The target is a protein kinase family protein from Clostridia.

Target sequence: MISFIKNLISSQIPLPSKYSFVRYIGAGRFSKCYLITSSNNYYVLKLFRPTLLKGKMDIFFLEKEILSSIKHPSIPKIIDTIINRNIHAHILEYKSGKTIEELIFKDKYSFSRNEIYSIAKQLIDILKHIHNINIVHRDIRIPNVVLDKNQVYLIDFGMARYNNDLPYSIQEYLRS

Starting binder sequence: MSKAEDLRGLLKFLAIADEKKGKPSPEFLDEAEELLEKYKKAGDKEAAEEALKILKKLKKKAKEEEEEEEEEE

Predicted starting complex, target first:
């Protein structure tokens, strides 16, 4: 019974067999995101929309390359990439907590002055880190900042680029 | 598309998050200004100037609140 239900979900969502679907998280400009699980750990399946990705494959590969180059505890790691016919997906580290957007508008949460100070300091430290390796996020806004108690995470590097405009063609640059 | 644009986004983010609780700390505002001036000198002039306008509004609001607190002694 349970494996039959998992197979139905897997046939609708292109999951490798070691992952199980948990729930839909939300959608962005180019992708839909799902919470998935494997071996008691949680991950995010970022499934790119085929029609919106057409002619923009650089955003898919650049996000992988950028996330692979960042080592920071406040930024989700990329775990795996799935390419299968018309299916393009990333599997990302899950960071628990809620976005600032959810806290403000869904939960009606009221931040204290000290919470705002802490969030601001953590975000500027994250930005200093990625800017020091010539990465710009380009999409700093309340849906892309997760807060778990006092810990801030910066998510969704789908708009990110290298500041010197060397996007997904870094391999060609390195060959020269 | 620039480092200063990321800081502009951060400042706009904080204005939304801070709606009901006042201002970012003076320490944070000084640190953000220092970075924006650095990025402006490094050639990121247009985005840095836009972000500095937001920063100046936040600093002005913080100063006004300080003066009101002193008057309430």
């Amino acid at each position: 019974m349970i494996s039959f239900i998992k197979n139905l979900i897997s046939s609708q969502i292109p999951l490798p067999s070691k992952y199980s679907f948990v729930r839909y998280i939300g959608a962005g400009r180019f992708s839909k995101c799902y919470l998935i699980t494997s071996s008691n750990n949680y991950y995010v399946l970022k499934l790119f929309r085929p029609t919106l990705l057409k002619g923009k494959m650089d955003i898919f590969f650049l996000e992988k390359e950028i996330l692979s180059s960042i080592k920071h505890p406040s930024i989700p790691k990329i775990i795996d990439t799935i390419i299968n016919r018309n299916i393009h997906a990333h599997i990302l580290e899950y960071k628990s907590g809620k976005t600032i957007e959810e806290l403000i508008f869904k939960d009606k949460y009221s931040f204290s002055r000290n919470e705002i100070y802490s969030i601001a300091k953590q975000l500027i430290d994250i930005l200093k880190h990625i800017h020091n390796i010539n990465i710009v996020h380009r999409d700093i806004r309340i849906p892309n900042v997760v807060l778990d108690k006092n810990q801030v995470y910066l998510i969704d590097f789908g708009m990110a680029r290298y500041n010197n405009d060397l996007p997904y063609s870094i391999q060609e640059y390195l060959r020269s | 598309m620039s480092k200063a644009e990321d800081l502009r986004g951060l400042l706009k983010f904080l204005a939304i998050a801070d709606e009901k609780k006042g201002k970012p700390s003076p320490e944070f505002l000084d640190e953000a200004e220092e970075l924006l001036e650095k990025y402006k000198k490094a050639g990121d002039k247009e985005a840095a100037e836009e972000a500095l306008k937001i920063l100046k509004k936040l600093k002005k609001k913080a100063k006004e609140e300080e003066e009101e607190e002193e008057e309430e002694e």

Every structure and outcome here comes from computation, and none from a laboratory measurement.

Round 1 takes the starting binder as the template and mutates Gly9 to Pro. The design ranks about the same. In the binder's first helix, glycine only grazes target Ile140, whereas proline rests against it. Proline tends to strain helices, which may cancel the benefit. Binder Leu10 also trades target Leu127 for Ala120, and binder Phe13 loses target Leu123 and Val145. The template stays.

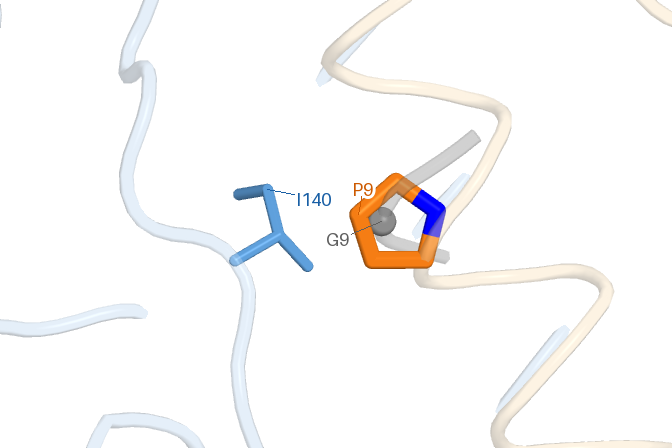
Binder Gly9 to Pro beside target Ile140, with the old side chain in gray, the new one in orange and the target in blue. Here and below, any dashes link polar atoms that lie close in one sampled model; only those that persist from model to model count as bonds in the text.

Round 2 mutates Leu10 to Glu, and predicted affinity falls sharply. In the template, this first-helix leucine nestles against target Leu123, Ile124 and Leu127. The variant cannot be placed reliably, but the likely problem is the cost of burying a charge among hydrophobic side chains. Leucine is kept.

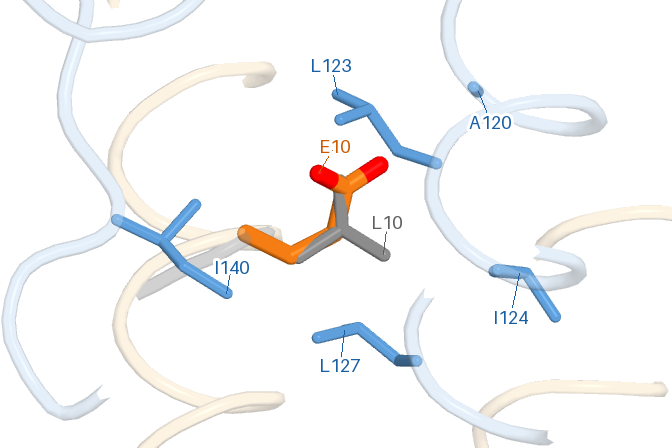
Binder Leu10 to Glu, with target Ala120, Leu123, Ile124, Leu127 and Ile140.

In round 3, Gly9 to Ser leaves predicted affinity essentially unchanged. Like proline, serine reaches target Ile140, so contact alone seems insufficient. Its polar hydroxyl may be an indifferent partner for isoleucine. The mutation is dropped.

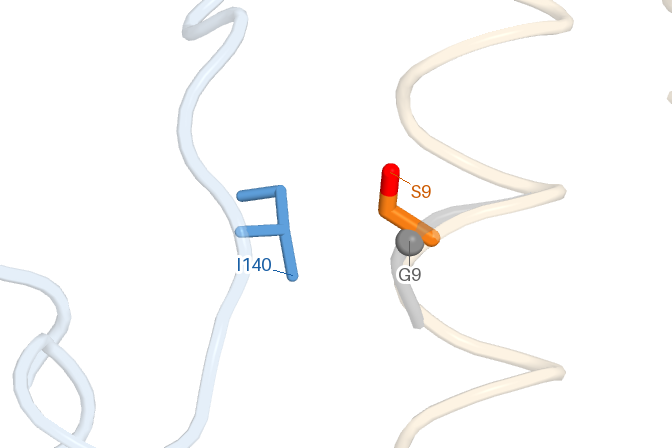
Binder Gly9 to Ser beside target Ile140.

Round 4 tries Leu7 to His, which ranks worse. Leucine extends from the first helix onto target Ile124. The variant's placement is uncertain, though a polar ring plausibly suits that greasy surface less well. Leu7 remains.

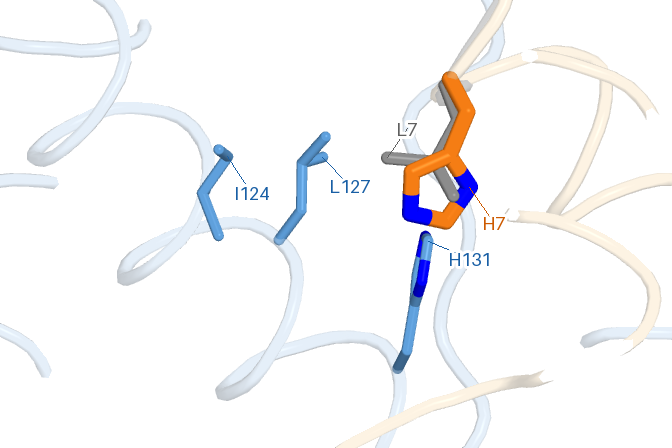
Binder Leu7 to His, with target Ile124, Leu127 and His131.

Round 5 mutates Tyr39 to Thr, and the predicted effect is strongly negative. Tyrosine, in the binder's second helix, hydrogen-bonds to target His131. Threonine also has a hydroxyl but is probably too short to span the gap, although there is no dependable pose to check. The template keeps tyrosine.

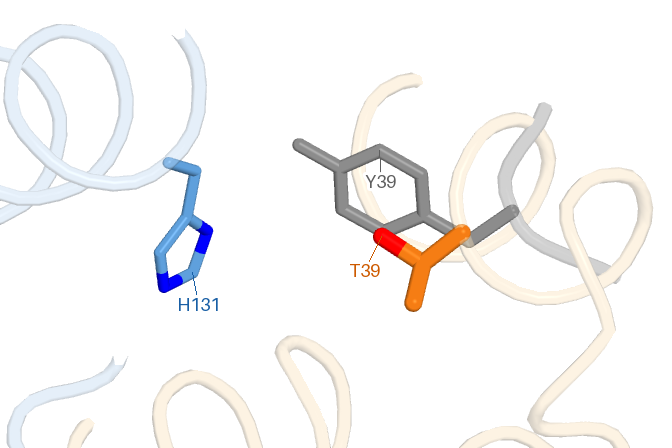
Binder Tyr39 to Thr beside target His131.

Round 6 combines Ser2 to Leu with Asp18 to Pro, and the pair underperforms in silico by a wide margin. Both positions lie in binder loops: Ser2 brushes target Val136 and Asn163, while Asp18 leans on target Ile116. Proline might distort its loop, or leucine might fit poorly. With no trustworthy pose and neither mutation tested alone, the cause stays open. Both are discarded.

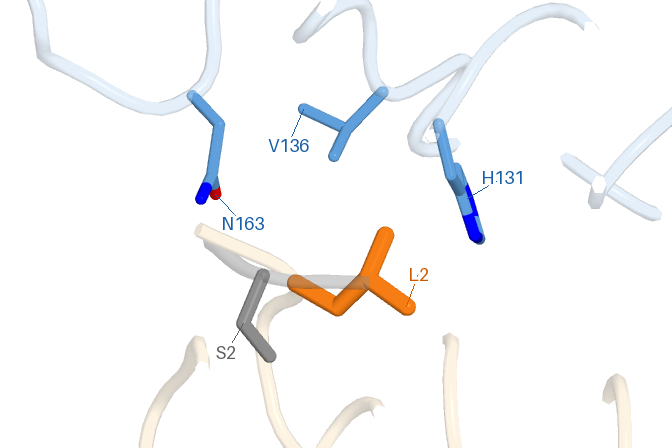
Binder Ser2 to Leu, overlaid on the earlier design's pose, with target His131, Val136 and Asn163.

With Leu35 to Lys in round 7, predicted affinity falls. This second-helix leucine lies against target Ile124 and Lys128. The variant's contacts are unresolved, but lysine would presumably weaken the hydrophobic packing and bring two positive charges together. Leu35 stays.

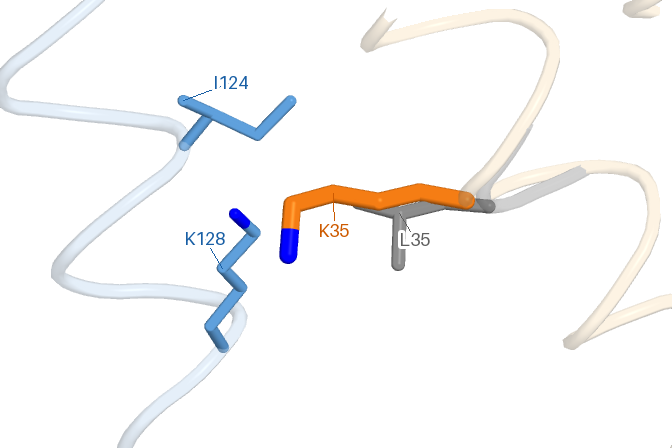
Binder Leu35 to Lys, overlaid on the earlier design's pose, with target Ile124 and Lys128.

Round 8 pairs Ser2 to Thr with Ala17 to Val, and the design ranks better. Threonine, like serine, only skims target Val136 and Asn163. At the end of the first helix, alanine scarcely reaches target Ile104, Phe111 and Ile116, whereas the larger valine settles against Phe111. Elsewhere, binder Phe13 gains target Arg141 and binder Asp6 loses target Ile140. Valine's hydrophobic packing is a plausible explanation, but neither mutation is isolated. Both enter the template.

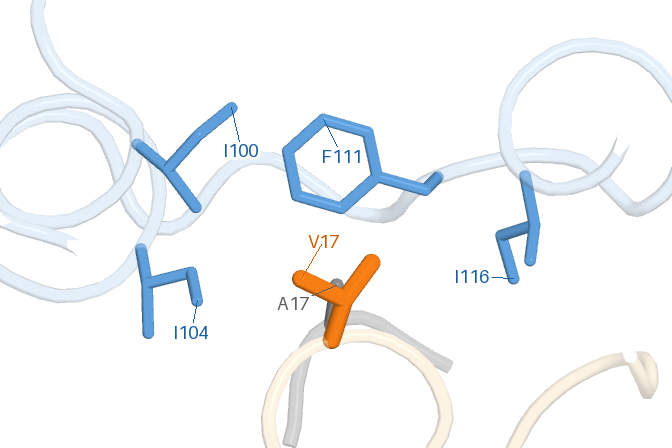
Binder Ala17 to Val, with target Ile100, Ile104, Phe111 and Ile116.

Round 9 mutates Gly22 to His, and predicted affinity rises. The loop glycine has no lasting contact with the target, while histidine lies against target Ser112, Arg113 and Ile116. The ring probably helps by extending the interface. His22 is carried forward.

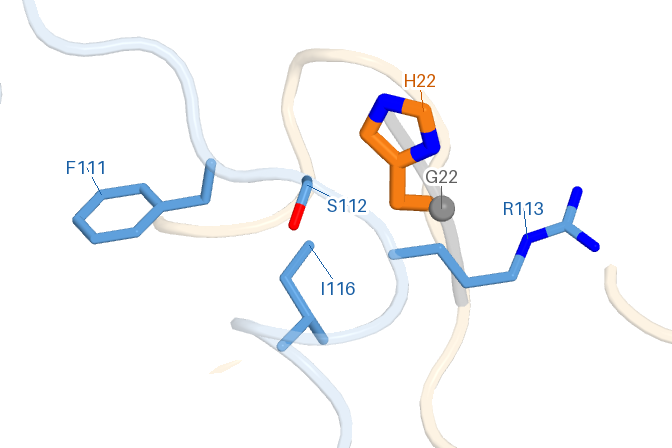
Binder Gly22 to His, with target Phe111, Ser112, Arg113 and Ile116.

In round 10, Glu31 to Lys has a negative predicted effect. The second-helix glutamate forms salt bridges with target Lys121 and Lys128, despite sitting near the negative Asp125. Lysine still touches target Ile124 and now pairs with Asp125, but gives up the original bridges. These appear to be worth more than relief from the repulsion, and Glu31 is retained.

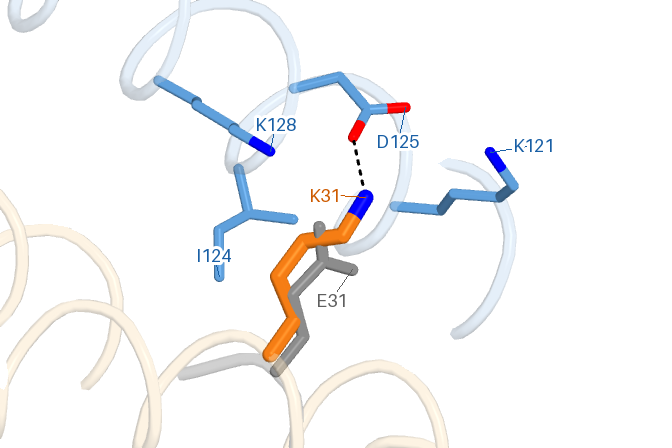
Binder Glu31 to Lys, with target Lys121, Ile124, Asp125 and Lys128.

Round 11 tests Thr2 to Trp, which ranks worse. Where threonine makes only glancing contact, tryptophan presses on target Val136 and Arg161 and adds a backbone hydrogen bond to Asn163. Binder Lys21 also gains a hydrogen bond to target Ser110. However, binder Leu7 loses target Ile124, binder Phe13 loses target Arg141, and binder Glu65 loses its salt bridge to target Arg113. The bulky ring may win local contacts by shifting the rest of the binder. Thr2 stays.

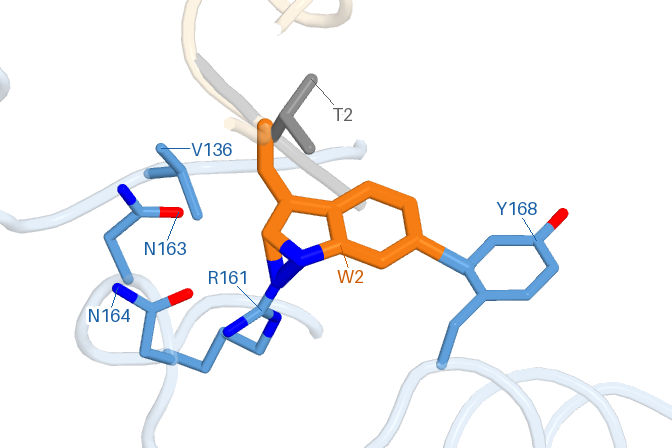
Binder Thr2 to Trp, with target Val136, Arg161, Asn163, Asn164 and Tyr168.

Round 12 mutates Glu73 to Gln, and the predicted effect is neutral. At the binder's C-terminus, neither residue steadily engages the target. Binder Lys21 again gains its bond to target Ser110 as binder Glu65 loses target Arg113, suggesting that this exchange alone does not explain the previous round. The template is unchanged.

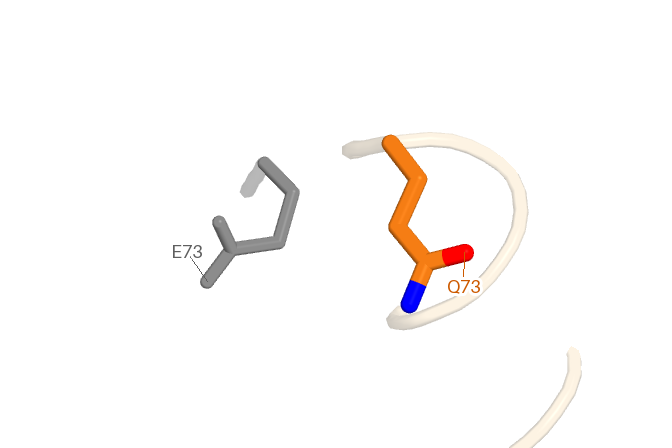
Binder Glu73 to Gln, with the old binder overlaid on the new pose and no target residue near enough to draw.

Round 13 mutates Gly9 to Ala, and predicted affinity rises sharply. The new methyl group sits against target Ile140, and binder Lys23 gains a backbone hydrogen bond to target Tyr117. Proline and serine also reach Ile140, without benefit, so the difference may be that alanine both offers a nonpolar contact and favors a helix. The comparison is imperfect because those variants use an earlier template. Ala9 is adopted.

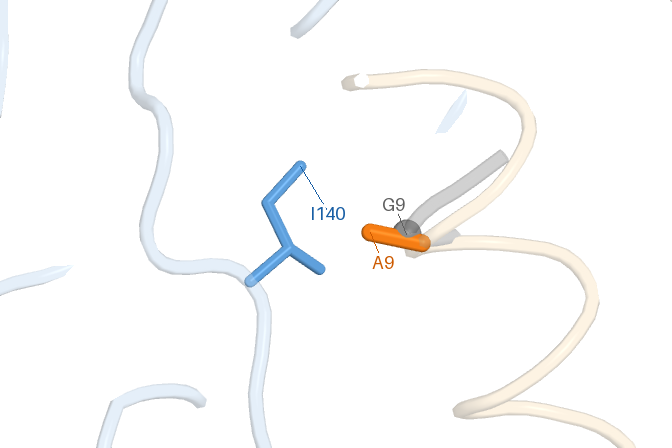
Binder Gly9 to Ala beside target Ile140.

In round 14, His22 to Asn underperforms in silico. Both side chains meet target Arg113 and Ile116, so the local contacts do not explain the result. The backbone bond from binder Lys23 to target Tyr117 disappears, hinting that histidine positions the loop better. His22 remains.

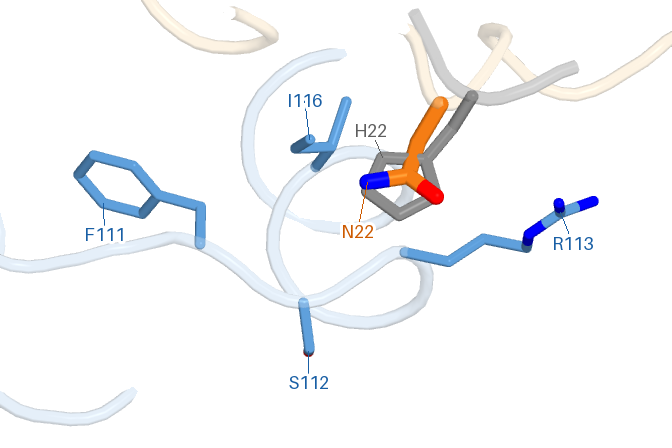
Binder His22 to Asn, with target Phe111, Ser112, Arg113 and Ile116.

Round 15 combines Leu7 to Ile with Leu14 to Met, and the design ranks worse. Along the first helix, position 7 exchanges target Ile124 for Leu127 and His131, while position 14 keeps target Ala120 and adds Ile116 and Ile119. Binder Phe13 loses target Ile119, and binder Lys23 loses its bond to target Tyr117. The new shapes may disturb neighboring packing, though neither mutation can be blamed alone. Neither is kept.

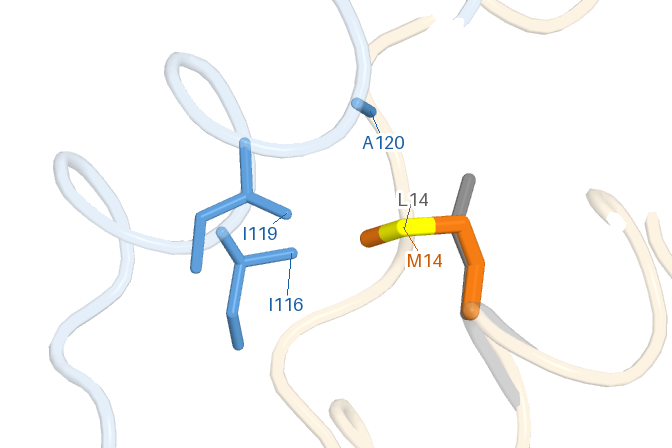
Binder Leu14 to Met, with target Ile116, Ile119 and Ala120.

The best design is the template from round 13, which ranks far better than the start. It carries Ser2 to Thr, Gly9 to Ala, Ala17 to Val and Gly22 to His.

Final binder sequence: MTKAEDLRALLKFLAIVDEKKHKPSPEFLDEAEELLEKYKKAGDKEAAEEALKILKKLKKKAKEEEEEEEEEE

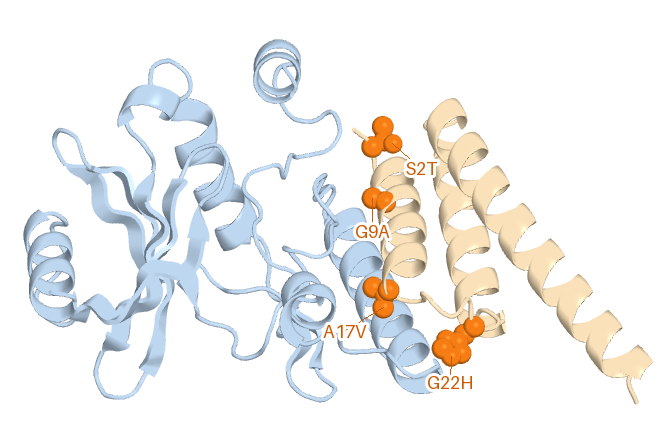
The final complex, with the target in pale blue, the binder in pale orange and the side chains that differ from the start as orange spheres.

Against this target, the predictions favor a hydrophobic face, made of binder Leu7, Leu10, Phe13, Leu14, Phe28 and Leu35, covering the target helix around Ala120, Leu123, Ile124 and Leu127. They favor extending it with a small, helix-forming alanine at binder position 9 against target Ile140, and a histidine at 22 against target Arg113 and Ile116. Valine at 17, on target Phe111, is favored too, though tested only alongside binder Thr2.

Polar contacts frame this face. Binder Lys3, Asp6 and Tyr39 hydrogen-bond to target His131, with position 39 apparently needing tyrosine's reach, and an acidic side chain at 31 suits target Lys121 and Lys128. The predictions disfavor charged or polar residues at binder positions 7, 10 and 35, charge reversal at 31, and a bulky ring at 2, even though that ring adds contacts of its own.